Side-chain substitutions in a minibinder against a Halieaceae carrier domain-containing protein

Target sequence, from the carrier domain-containing protein: MADYQSCLAFLCELLQKYNRKRVMINENTGLVTDLGLSSLEVMEVIEQIEDHYDISIPLNILPDVNTVADLARKIRDINS

Starting minibinder, 72 residues: NDDDDEVEELYEELIEYVDMIIALMEENGLDPSFLKRFKRDVVDIEPDELRRALRLIKRRYRIFIEDIRAAR

The site was mostly helical, with a hydrophobic surface formed by target L40, V42, M43, L59, L62 and P63, and an acidic stretch of target E44, E47, E50 and D51. The binder's second helix laid F34, L35 and F38 on the hydrophobic part, while its third presented L56 and several arginines toward the acidic side. All structures and effects on binding described here were computed, not measured.

Mutant 1. Changing the binder's D to S at position 31, F to Y at position 34 and I to A at position 63 was predicted to impair binding severely. Binder Y34 added a hydrogen bond to the backbone of target S39 but lost target L59, and the shorter A63 scarcely reached target S56. The new bond may not have repaid the lost packing. The starting design remained the current lead.

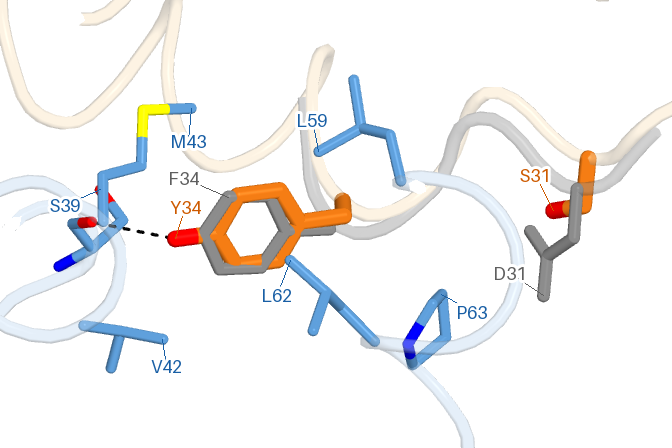
F to Y at position 34 and D to S at position 31, with old side chains gray, new ones orange, and target residues including S39, L59 and P63 blue. Throughout, dashed lines are the polar contacts of just the one model drawn; the discussion ignores those that don't recur across predictions.

Mutant 2. With S to A at position 33, R to E at position 52 and R to K at position 60, predicted affinity rose. Binder A33 settled against target P63. Binder K60 left target M43 but kept the salt bridge to target E50 and the hydrogen bond to the backbone of target I57. Binder E52 traded a salt bridge for likely repulsion from target E44 and E47, so the contacts explained the gain only partly. All three substitutions were carried forward.

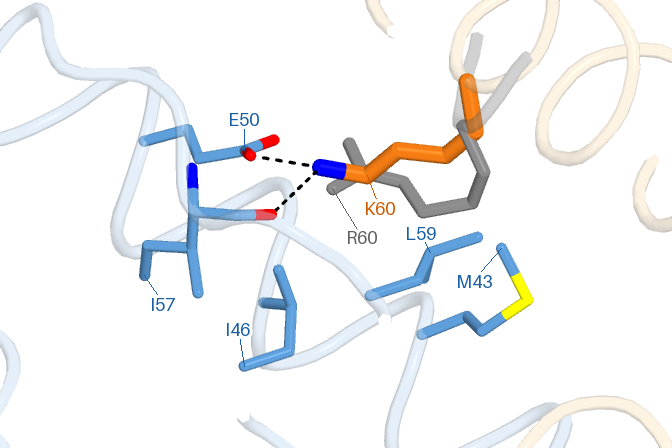
R to K at position 60, with target M43, E50, I57 and L59.

Mutant 3. Substituting D to N at position 31, I to M at position 45 and R to K at position 59 gave a predicted gain. Binder N31 still lay against target P63, perhaps more comfortably without a charge beside that nonpolar ring. Binder M45 only grazed target L40, as isoleucine had, and K59 paired with target E47 but no longer E50. No new contact accounted for the improvement. This mutant became the current lead.

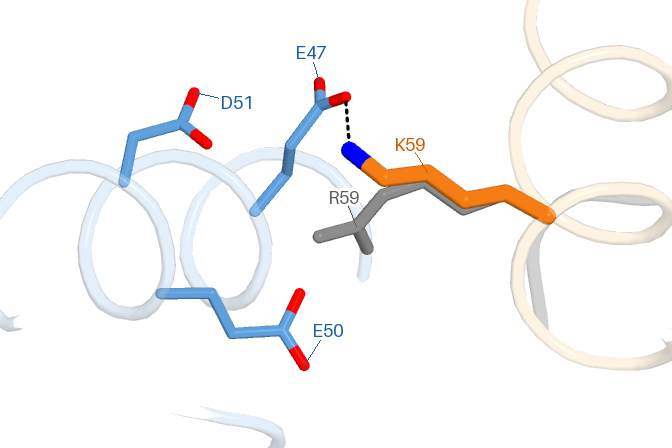
R to K at position 59, with target E47, E50 and D51.

Mutant 4. The combination of M to I at position 45, R to H at position 55 and I to F at position 57 sharply decreased predicted affinity. Binder H55, shorter and mostly neutral, lost the salt bridge to target E47. Binder I45 met target L40 and F57 stayed on target M43, but binder F38 lost that methionine. Both the missing charge and crowding by the new phenyl ring were plausible causes.

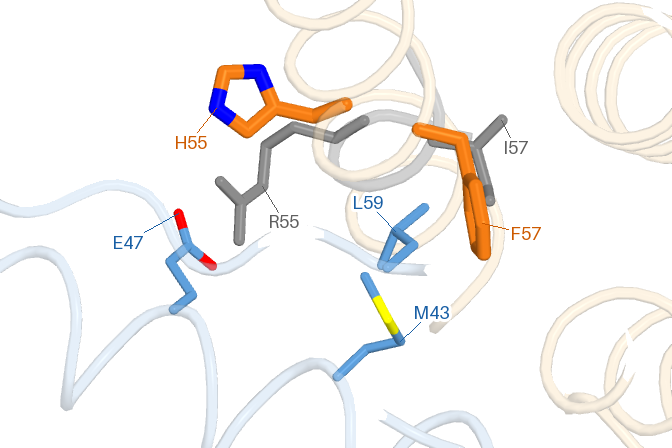
I to F at position 57 and R to H at position 55, with target M43, E47 and L59.

Mutant 5. After V to P at position 43, D to E at position 48 and R to A at position 51, predicted affinity was essentially unchanged. None of these binder positions engaged the target consistently before or after, which probably explained the tolerance, although proline often disturbs a helix. The current lead was kept.

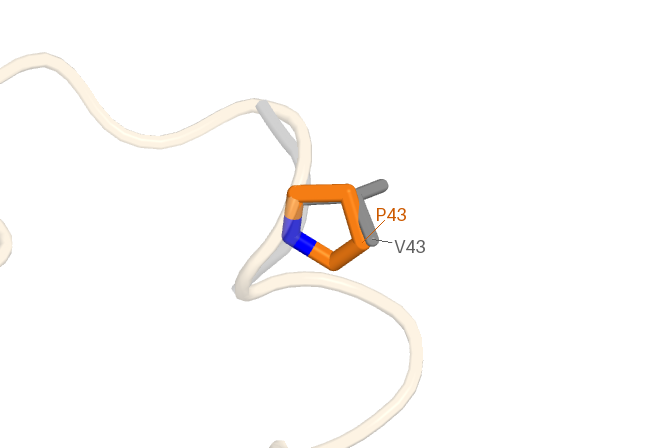
V to P at position 43, with no target residue near enough to draw.

Mutant 6. Introducing L to F at position 30, D to G at position 41 and K to R at position 60 brought a large predicted loss. Binder F30 kept contact with target N60, but G41 gave up the hydrogen bond to target S39 and may have loosened its helix. Binder R60 retained target E50 and reached M43, yet lost its bond to the backbone of target I57. Binder R37 also released target L37 and S39.

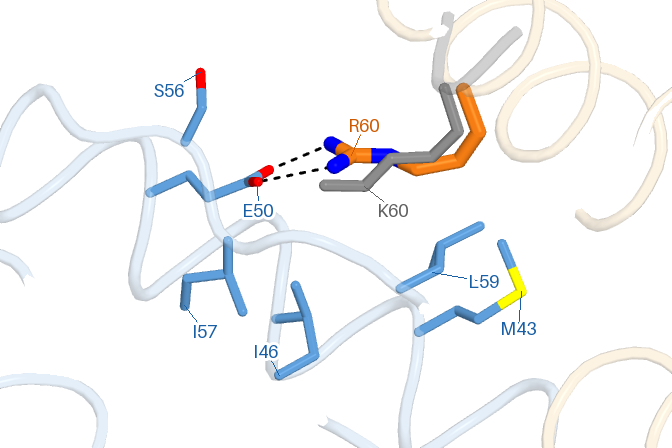
K to R at position 60, with target M43, E50, I57 and L59.

Mutant 7. With R to T at position 37, R to N at position 55 and L to F at position 56, predicted affinity fell steeply. Binder T37 lacked arginine's hydrogen bond to the backbone of target L37, and target E47 lost its salt bridges to binder positions 55 and 59. The larger binder F56 spread onto target I46 and L59, but this apparently could not offset the missing polar contacts.

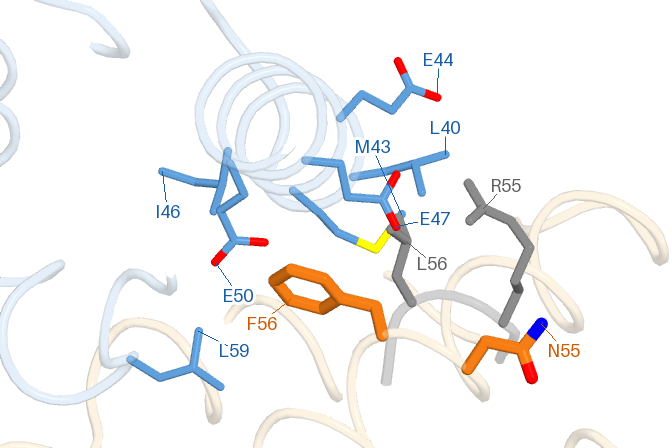
L to F at position 56 and R to N at position 55, with target M43, I46, E47 and L59.

Mutant 8. Changing F to Y at position 38, D to L at position 41 and E to M at position 52 was predicted to impair binding greatly. Binder Y38 kept the same partners, and M52 removed a charge from beside the target's acids. However, binder L41 exchanged the hydrogen bond to target S39 for packing against S38 and L40, and binder R37 disengaged. As in mutant 6, the polar contacts around target S39 seemed important.

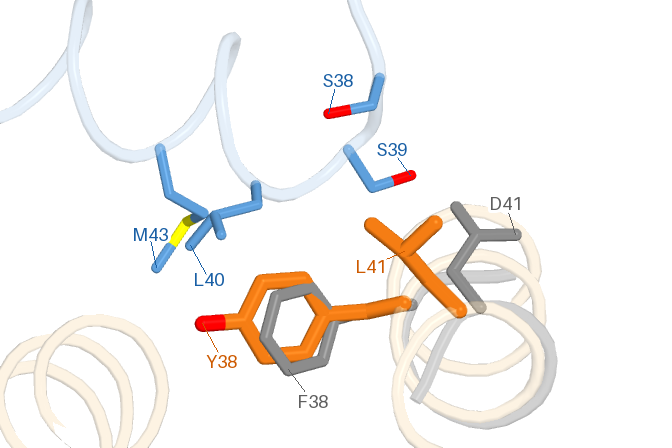
F to Y at position 38 and D to L at position 41, with target S38, S39, L40 and M43.

Mutant 9. Together, F to S at position 34, R to W at position 37 and M to W at position 45 produced a large predicted loss. Binder F34 had covered target S39, V42, M43, L62 and P63, whereas serine reached only P63. Binder W37 lay across target V32, S38, S39 and V42, and W45 met target L40, but these bulky additions apparently could not replace the central ring.

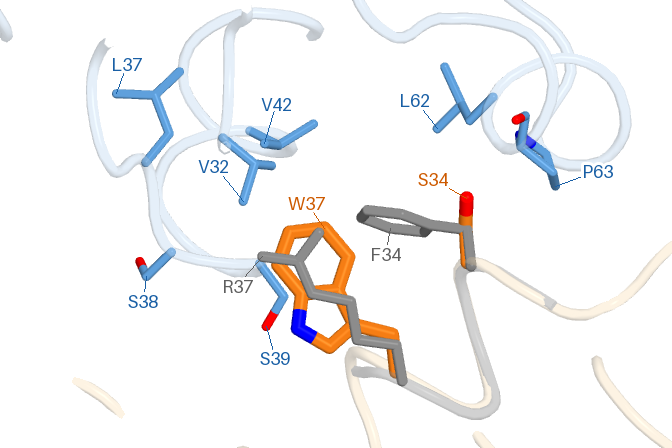
F to S at position 34 and R to W at position 37, with target V32, S39, V42 and P63.

Mutant 10. Substituting I to V at position 15, F to V at position 38 and Y to H at position 61 left predicted affinity about level. Binder positions 15 and 61 lay off the interface. Binder V38 kept target M43 while losing S39 and L40, suggesting that a ring was dispensable there. New contacts, including binder F34 with target L59, may have compensated. The substitutions were not retained.

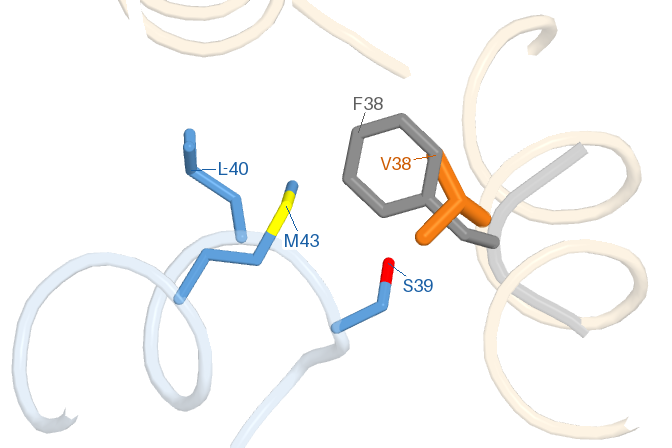
F to V at position 38, with target S39, L40 and M43.

Mutant 11. The set of R to I at position 37, F to H at position 38 and E to Q at position 52 made little difference to predicted binding. Binder I37 lost touch with the target, while H38 preserved the ring's packing and hydrogen-bonded to target S39. Neutral binder Q52 rested against target E44. Gains and losses may have cancelled, and binder R37 appeared replaceable in this setting. The current lead stood.

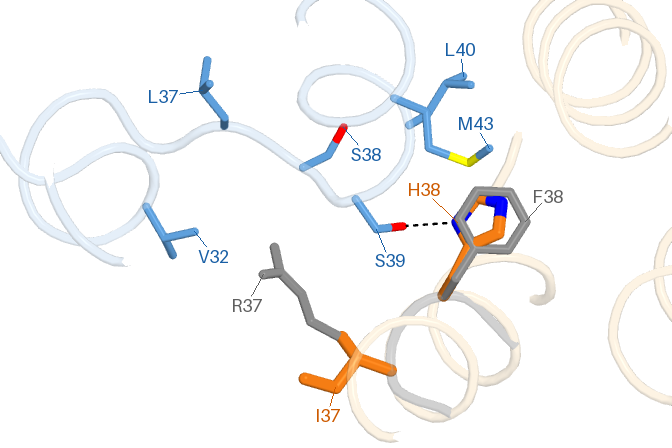
F to H at position 38 and R to I at position 37, with target L37, S39, L40 and M43.

Mutant 12. On changing R to H at position 37, L to F at position 56 and K to R at position 60, predicted affinity decreased sharply. Binder H37 and R60 lacked the hydrogen bonds to the target backbone at L37 and I57, respectively. Binder F56 added target L40 and E44 to its partners, but broader aromatic contact again seemed unable to make up for lost polar bonds.

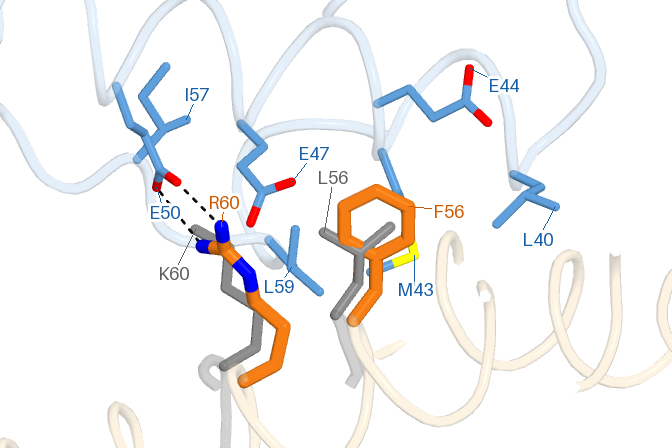
K to R at position 60 and L to F at position 56, with target M43, E47, E50 and I57.

Mutant 13. Combining M to L at position 25, F to V at position 34 and L to F at position 35 was predicted to impair binding severely. Binder L25 lost target N60 and only brushed L59, while V34 no longer reached target S39, V42 or M43. Binder F35 extended to target M43 and L62, yet a ring one position along appeared to be a poor stand-in for F34.

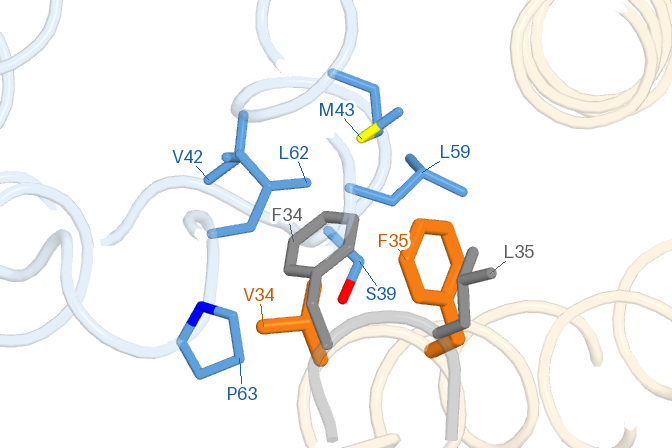
F to V at position 34 and L to F at position 35, with target V42, M43, L59 and L62.

Mutant 14. With F to Y at position 34, A to P at position 53 and L to M at position 56, predicted affinity fell. Binder Y34 kept its packing, added target L59 and bonded to the backbone of target S39. Binder M56 held leucine's partners, and P53 met target L40. Binder K59, however, lost its salt bridge to target E47. Helix strain from proline or the cost of burying a hydroxyl could have contributed.

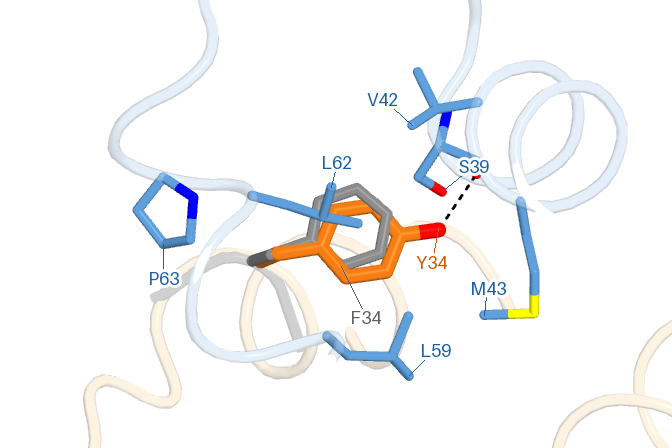
F to Y at position 34, with target S39, V42, M43, L59, L62 and P63.

Mutant 15. Introducing L to E at position 35, D to M at position 41 and L to I at position 56 caused a large predicted loss. Binder E35 largely withdrew from target L59, a hydrophobic partner probably ill suited to a carboxylate. Binder M41 touched target S38 and S39 without the former hydrogen bond, and binder R37 again let go. Binder I56 kept target M43 but shifted from E47 to E44.

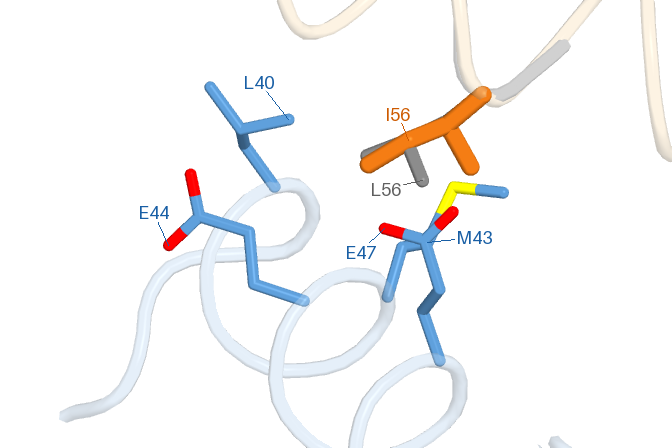
L to I at position 56, with target L40, M43, E44 and E47.

Mutant 16. After L to Y at position 30, R to E at position 55 and K to R at position 60, predicted affinity fell steeply. Binder Y30 remained on target N60, and R60 kept lysine's contacts while adding target M43. The clearest change was at binder position 55, where charge reversal removed the salt bridge to target E47, making it a likely but unproven cause.

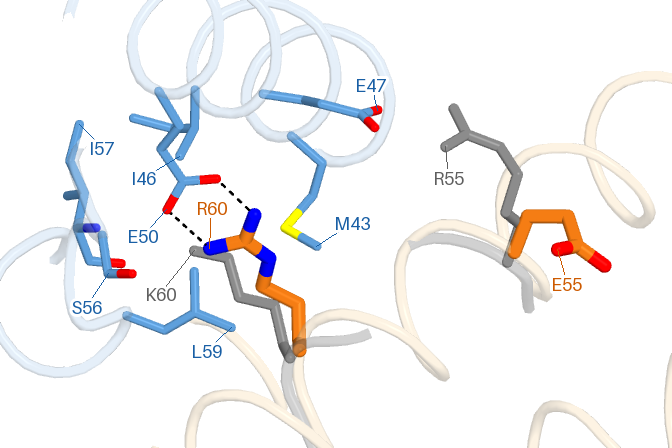
K to R at position 60 and R to E at position 55, with target M43, E47, E50 and I57.

The best design overall was mutant 3, which also carried the substitutions of mutant 2 and was predicted to bind better than the start: NDDDDEVEELYEELIEYVDMIIALMEENGLNPAFLKRFKRDVVDMEPDELREALRLIKKKYRIFIEDIRAAR

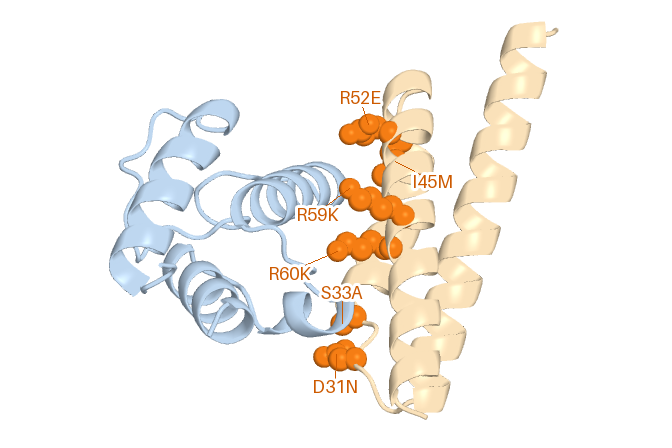
The final complex, with the target pale blue, the binder pale orange and side chains differing from the start as orange spheres.

Because substitutions always came in groups, the preferences of single positions remained inferences. On the target's hydrophobic surface, the predictions favored binder F34 at the center, supported by M25 and L35 against target L59 and by L56 against target M43. Around these, they favored binder D41 as a hydrogen-bond partner for target S39, R55 and K59 as positive partners for target E47, and K60 between target E50 and the backbone of target I57. Uncharged binder N31 and A33 beside target P63 accompanied predicted gains, while position 38 accepted valine or histidine.

The predictions argued against shrinking or hydroxylating binder F34, putting a charge at position 35, removing the hydrogen bond at 41 or giving up the positive charge at 55. Every mutant that replaced binder L56 or restored arginine at 60 also fared worse. Extra bulk was generally a poor trade for established salt bridges and hydrogen bonds.